# Nanobody edits against a MerR-type helix-turn-helix domain

The surface covered by the binder, a nanobody, consisted of helices and adjoining loops, including the target's C-terminal end. The target was an HTH merR-type domain-containing protein from Bacteroidota. All structures and changes in binding described here were computational predictions, not experimental observations.

Target sequence: MRKYQITNKNRTTDSNLLQALHLLFMEVQQLKKTLQDAIPKENAEVEIRDTEFVKDTVGVSDRTLLRYQNLGLIEVYRRDKSGRKYFRLDDIQRLKRYLSP

Starting nanobody: QVQLQESGGGLVQAGGSLRLSCAASGSISGIYVTGWYRQAPGKQRELLASINIFGKAIYADSVKDRFTISRDNAKNTVYLQINSLKPEDTAVYYCNSLRIYRDGSEEEYWGQGTQVTVSS

Computed backbone of the complex, before any changes:
Amino acid sequence: MRKYQITNKNRTTDSNLLQALHLLFMEVQQLKKTLQDAIPKENAEVEIRDTEFVKDTVGVSDRTLLRYQNLGLIEVYRRDKSGRKYFRLDDIQRLKRYLSP
Amino acid sequence: QVQLQESGGGLVQAGGSLRLSCAASGSISGIYVTGWYRQAPGKQRELLASINIFGKAIYADSVKDRFTISRDNAKNTVYLQINSLKPEDTAVYYCNSLRIYRDGSEEEYWGQGTQVTVSS
Repeated sequence: MRKYQITNKNRTTDSNLLQALHLLFMEVQQLKKTLQDAIPKENAEVEIRDTEFVKDTVGVSDRTLLRYQNLGLIEVYRRDKSGRKYFRLDDIQRLKRYLSP
Repeated sequence: QVQLQESGGGLVQAGGSLRLSCAASGSISGIYVTGWYRQAPGKQRELLASINIFGKAIYADSVKDRFTISRDNAKNTVYLQINSLKPEDTAVYYCNSLRIYRDGSEEEYWGQGTQVTVSS
């Protein structure tokens, strides 16, 4: 018995098609789950900006921005290979909102 | 201006605990960082811990396992929990707040201090 194969004479063409569609659907669902499990949630949402953006947006000098970093009011999130500082956009917006007025 | 009032000091036996409070009043908008310092007679004033408006705390290495800083924004109060007290912790404890203006200028405010005395 090729067990659930087309050669079963009690099966109709519609029944075979429905079985194939269910198997394909299950395969698609498994692939979707594999892709979802492979994508790190946290990395997809982090927006960053450089120092010049922070200075323009918050309205502060280099010296003041460095002071804020030392006080923990904003932190360098990442540096590129040339050493340029980048900050999380969420942190920049939080700082700007608190410094108003 | 800003007024800082420390409280919670006193006499405690070694191994004991105290909770110090720093209550801020007056024109308190723009106060971004509050810290606790101590000064024993003949010694320099030393920073123990600070906390900023976003709740980030920084501790001196000598006390980080025994001291905890926290803030209650609704009461404009910063607390220092001091545990496992030793006679060498005997000092006047001061709170300090830093006001930061948008132009980057700063003002610093000190409380009058509260005495902590740890007996054997």

Numbering is sequential along each chain, without an antibody scheme. Target residues are labelled as such, and all others are the binder's. Each variant was made from, and compared with, the best design so far.

## Contacts across the three binding loops

With glutamine in place of Phe54 and phenylalanine in place of Ile100, the first variant ranked far lower. Phe54, in CDR2, had packed on target Leu73 and Arg94, and Ile100, in CDR3, on target Tyr68. The variant could not be placed reliably, so its new contacts were unknown.

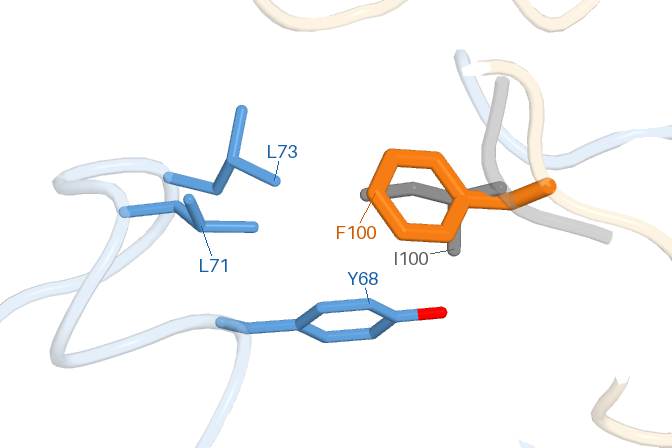
Phenylalanine (orange) in place of Ile100 (gray), overlaid on the earlier pose near target Tyr68, Leu71 and Leu73 (blue). These views use one predicted model apiece and draw its polar contacts as dashes; a bond that most other predictions lack is treated as absent in the text.

Tryptophan in place of Ile31, isoleucine in place of Val33, arginine in place of Lys56 and leucine in place of Asp103 together ranked far lower. Val33 had rested on target Leu71, and Lys56 had formed a salt bridge with target Glu75. Arginine kept the charge, but no dependable pose emerged.

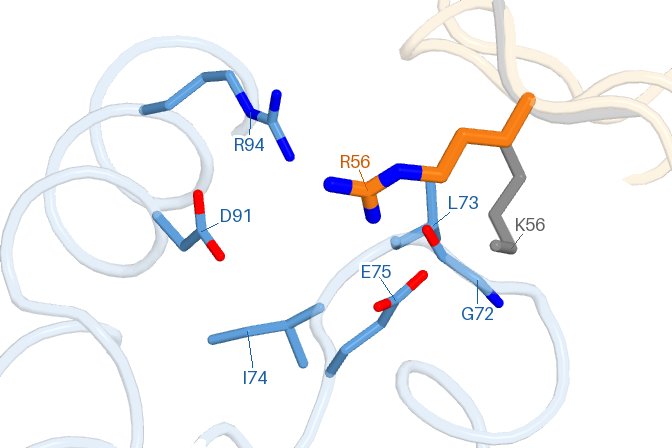
Arginine in place of Lys56, overlaid on the earlier pose near target Glu75.

Aspartate in place of Ile53, proline in place of Phe54, phenylalanine in place of Leu98 and methionine in place of Arg102 ranked far lower, with no trustworthy pose. Ile53 had packed on target Leu73 and Tyr98, where a charge would probably be costly to bury. Methionine also lacked the side-chain donors available to Arg102, which had hydrogen-bonded to target Ser100 and the backbone of target Val58 and Leu99.

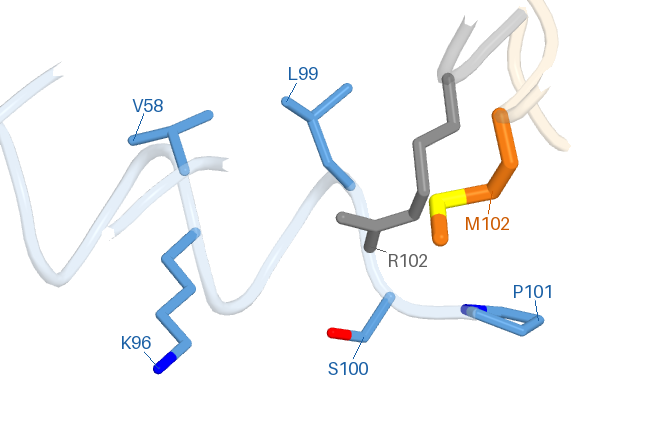
Methionine in place of Arg102, overlaid on the earlier pose near target Val58, Leu99 and Ser100.

A variant with serine in place of Tyr32 and glutamate in place of Ile100 ranked far lower, its placement uncertain. Tyr32 had covered target Leu73, Tyr98 and Leu99. Both edits put polar groups where packing had been largely nonpolar, a plausible cause.

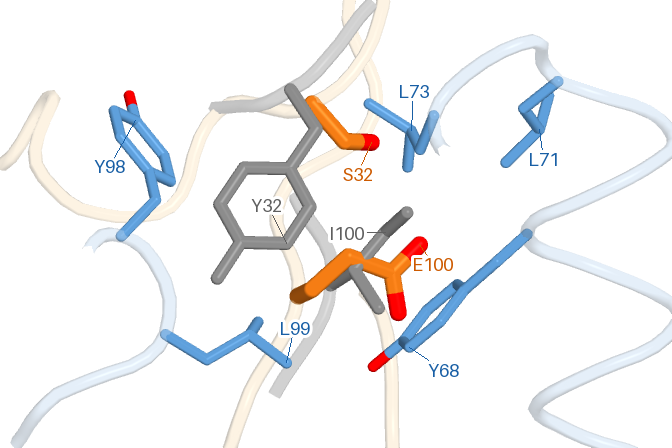
Serine in place of Tyr32 and glutamate in place of Ile100, overlaid on the earlier pose near target Tyr68, Leu73 and Tyr98.

## CDR1 and the target's C-terminal end

Leucine in place of both Gly30 and Tyr32 ranked higher, giving a new best design so far. Leu32 kept the tyrosine's three partners, suggesting that this patch did not require an aromatic ring. Leu30 reached target Leu99, whereas glycine had made no steady contact, and Arg102 gained packing on target Val60.

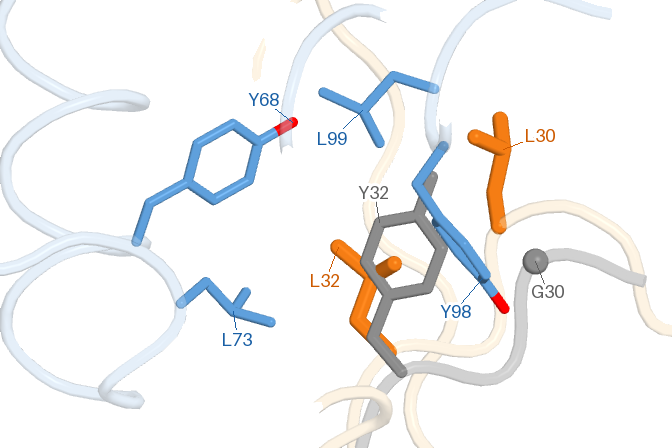
Leucine in place of Gly30 and Tyr32, beside target Leu73, Tyr98 and Leu99.

Tryptophan in place of Leu30, arginine in place of Val33, leucine in place of Phe54 and aspartate in place of Arg102 ranked far lower. No pose was convincing. A charge facing target Leu71 at position 33, or the reversed charge near target backbone carbonyls at 102, may have contributed.

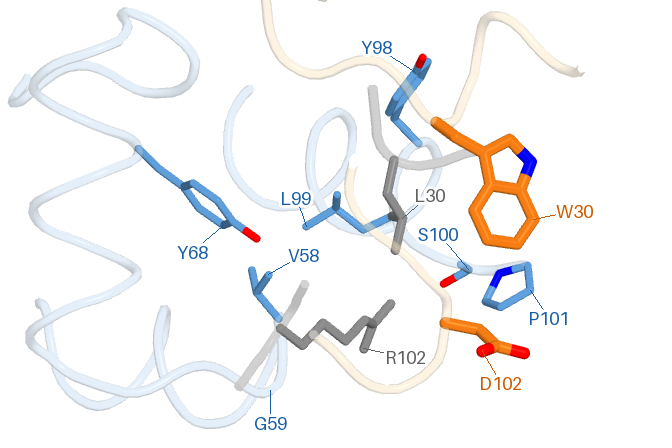
Tryptophan in place of Leu30 and aspartate in place of Arg102, overlaid on the earlier pose near target Val58 and Leu99.

## The rim and the central patch

With leucine in place of Ile58 and phenylalanine in place of Tyr101, the design ranked lower. Position 58 had no steady contact before or after, and either ring at 101 only grazed target Thr64 and Tyr68. The binder shifted and Ile100 gained packing on target Arg67, but these contacts did not explain the drop.

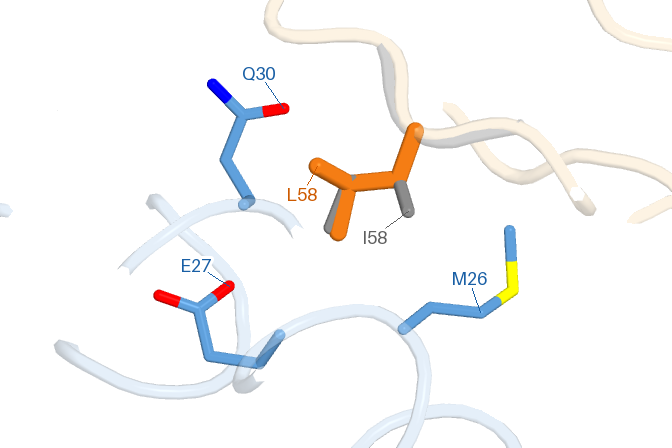
Leucine in place of Ile58, with the old binder overlaid on the new pose and target Met26, Glu27 and Gln30 drawn.

Serine in place of Leu32, aspartate in place of Lys56, arginine in place of Leu98 and glutamate in place of Gly104 ranked far lower and yielded no reliable complex. Serine offered little to the hydrophobic patch, and aspartate would be expected to repel target Glu75.

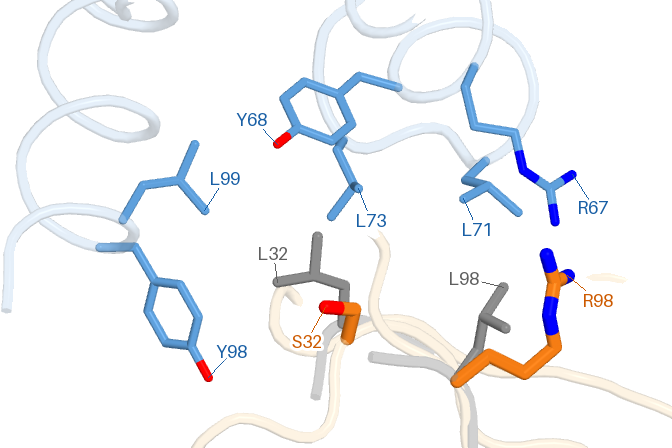
Serine in place of Leu32 and arginine in place of Leu98, overlaid on the earlier pose near target Arg67, Leu71 and Leu73.

Tyrosine in place of Leu30, phenylalanine in place of Ile31, isoleucine in place of Asn52 and leucine in place of Ile53 ranked far lower. Asn52 had hydrogen-bonded to the backbone of target Leu71 and Gly72, which an isoleucine side chain cannot do. With the pose unresolved, crowding by the new rings was also possible.

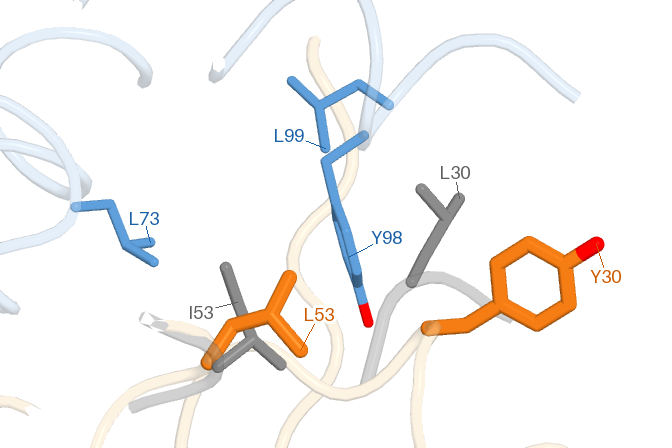
Tyrosine in place of Leu30 and leucine in place of Ile53, overlaid on the earlier pose near target Leu73, Tyr98 and Leu99.

Phenylalanine in place of Tyr101, paired with serine in place of Arg102, ranked lower. Position 101 remained marginal, while the short serine lost arginine's hydrogen bonds and packing, only brushing target Gly59, Val60, Thr64 and Tyr68. That uncompensated loss may have mattered.

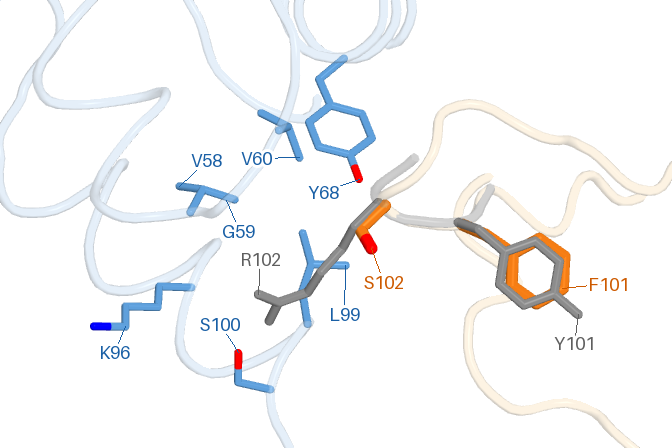
Phenylalanine in place of Tyr101 and serine in place of Arg102, near target Val58, Tyr68, Leu99 and Ser100.

## CDR2 and CDR3 against the target's loops

Threonine in place of Asn52 and valine in place of Ile53 ranked higher, and both were carried forward. Thr52 packed on target Gly72 and Leu73 without asparagine's hydrogen bonds, and Val53 kept target Tyr98 but lost target Leu73. The binder shifted, bringing Val33 onto target Leu73 and Lys56 against target Gly72 and Glu75. The compact, branched side chains may have allowed a closer fit.

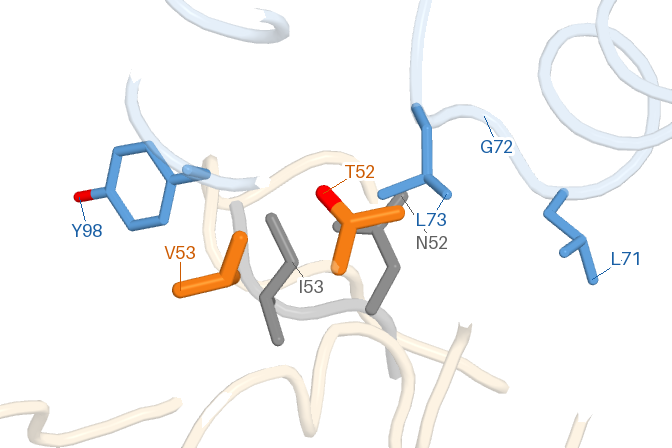
Threonine in place of Asn52 and valine in place of Ile53, beside target Gly72, Leu73 and Tyr98.

Glycine in place of Leu30, leucine in place of both Ile58 and Ile100, and serine in place of Arg102 ranked higher, becoming the best design so far. Leu30 had by then been only marginally in contact. Leu58 packed on target Leu71, which isoleucine had merely skimmed. Leu100 kept target Tyr68, and Ser102 kept target Leu99 while giving up arginine's side-chain reach. Both formed backbone-to-backbone hydrogen bonds with target Ser100, on which Tyr101 now packed. Leu58 and Ser102 had each appeared in lower-ranked variants, so their value probably depended on the accompanying residues.

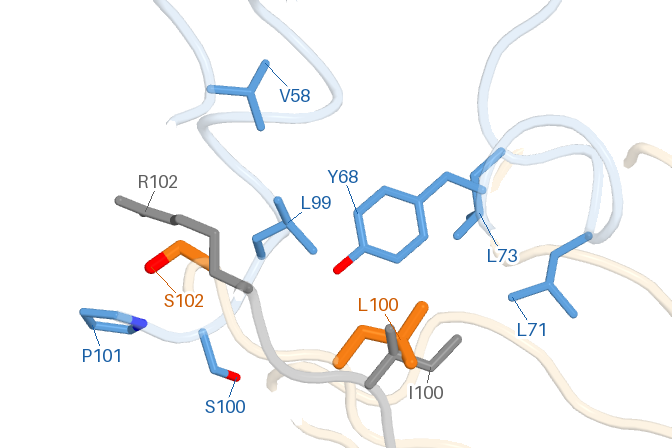
Leucine in place of Ile100 and serine in place of Arg102, beside target Tyr68, Leu99 and Ser100.

## Around target Tyr68 and Leu71

With isoleucine in place of Leu98 and histidine in place of Leu100, the variant ranked lower. Position 98 moved from target Leu71 to target Tyr68. His100 added hydrogen bonds to target Tyr68 and the backbone of target Val58 and Gly59. However, Leu32 lost target Leu99, Lys56 lost target Gly72, and Tyr101 lost a backbone hydrogen bond to target Tyr68. The new bonds apparently did not offset these losses.

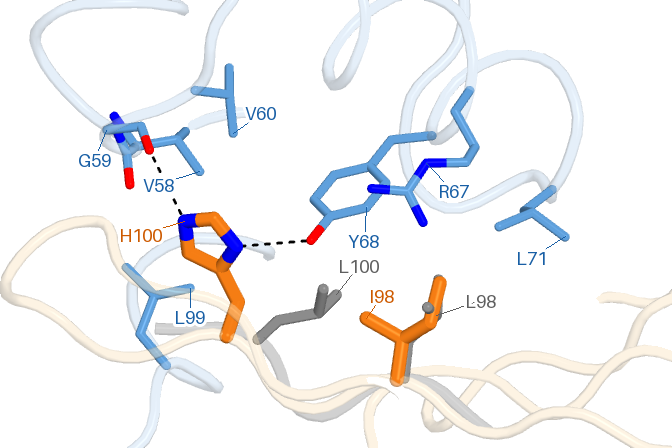
Isoleucine in place of Leu98 and histidine in place of Leu100, with the old binder overlaid on the new pose near target Tyr68 and Leu71.

Arginine in place of Leu58 and tryptophan in place of Gly104 ranked lower. Arg58 traded packing on target Leu71 for hydrogen bonds to the backbone of target Gln69 and Asn70. Trp104 made new contacts along target Gly59, Val60, Ser61 and Thr64, while Tyr101 again lost its bond to target Tyr68. Added contact at the edge may have been worth less than what was given up.

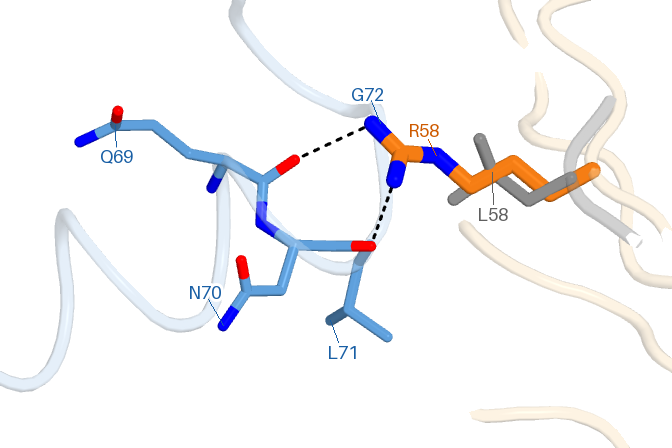
Arginine in place of Leu58, beside target Gln69, Asn70 and Leu71.

Isoleucine in place of both Leu32 and Val33, phenylalanine in place of Leu98 and leucine in place of Tyr101 ranked far lower. The binder adopted a different pose. Ile32 exchanged target Leu99 for target Tyr68, Ile33 lost target Leu73, Phe98 left target Leu71, and Leu101 made no steady contact. Side-chain shape thus seemed to matter as well as hydrophobicity.

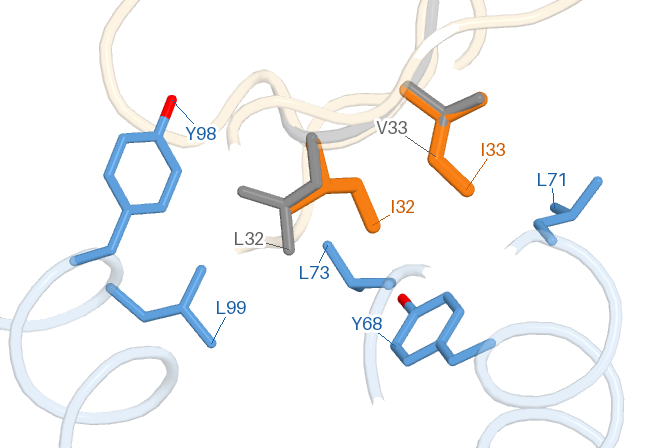
Isoleucine in place of Leu32 and Val33, with the old binder overlaid on the new pose near target Leu71, Leu73 and Leu99.

Glutamate in place of Phe54, tyrosine in place of Lys56, asparagine in place of Leu100 and tryptophan in place of Glu106 ranked far lower, without a credible pose. The edits removed two hydrophobic contact residues and the partners for both salt bridges, Lys56 with target Glu75 and Glu106 with target Arg67.

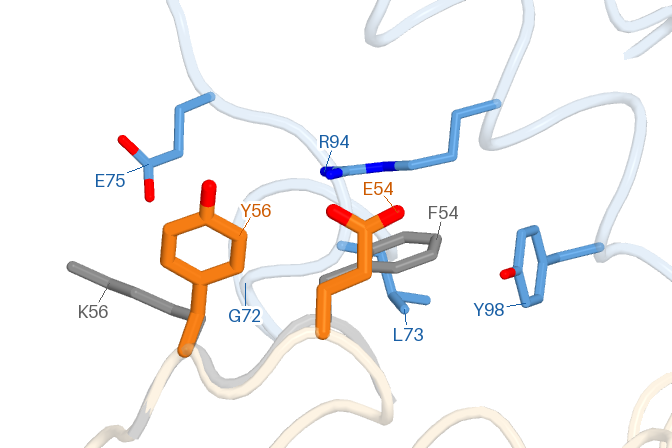
Glutamate in place of Phe54 and tyrosine in place of Lys56, overlaid on the earlier pose near target Leu73, Glu75 and Arg94.

## What the target wants from a binder

The best design overall carried Leu32, Thr52, Val53, Leu58, Leu100 and Ser102, with position 30 back to glycine. It ranked far higher than the start, and its interface was predicted with confidence.

Final nanobody: QVQLQESGGGLVQAGGSLRLSCAASGSISGILVTGWYRQAPGKQRELLASITVFGKALYADSVKDRFTISRDNAKNTVYLQINSLKPEDTAVYYCNSLRLYSDGSEEEYWGQGTQVTVSS

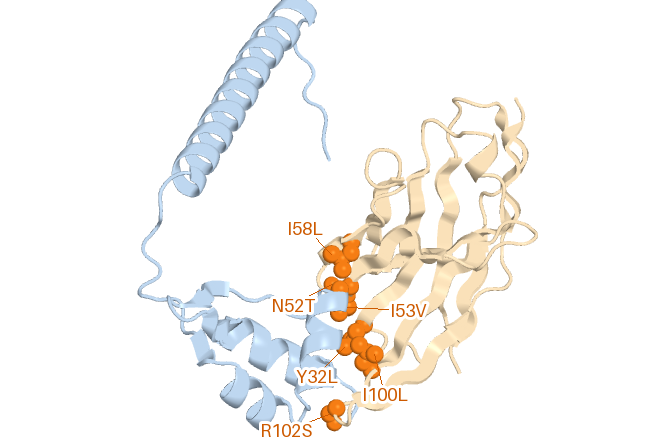
The final complex, with the target pale blue, the binder pale orange and side chains differing from the start as orange spheres.

Because edits always came in groups, preferences at single positions remained inferences. The predictions favored a closely fitted, mostly nonpolar cover: Leu32, Val33, compact Thr52 and Val53, and aromatic Phe54 over target Leu73, Tyr98 and Leu99; Val33, Leu58 and Leu98 on target Leu71; and Leu100 on target Tyr68. They also favored backbone pairing of positions 100 and 102 with target Ser100, with Tyr101 alongside and a small residue at 102 in that setting. A positive charge at 56 faced target Glu75, and a negative one at 106 faced target Arg67.

The predictions argued against charged or strongly polar residues over the hydrophobic patch, bulky rings at 30, 31 or 98, removal of the salt bridges, and new peripheral contacts gained at the expense of central ones.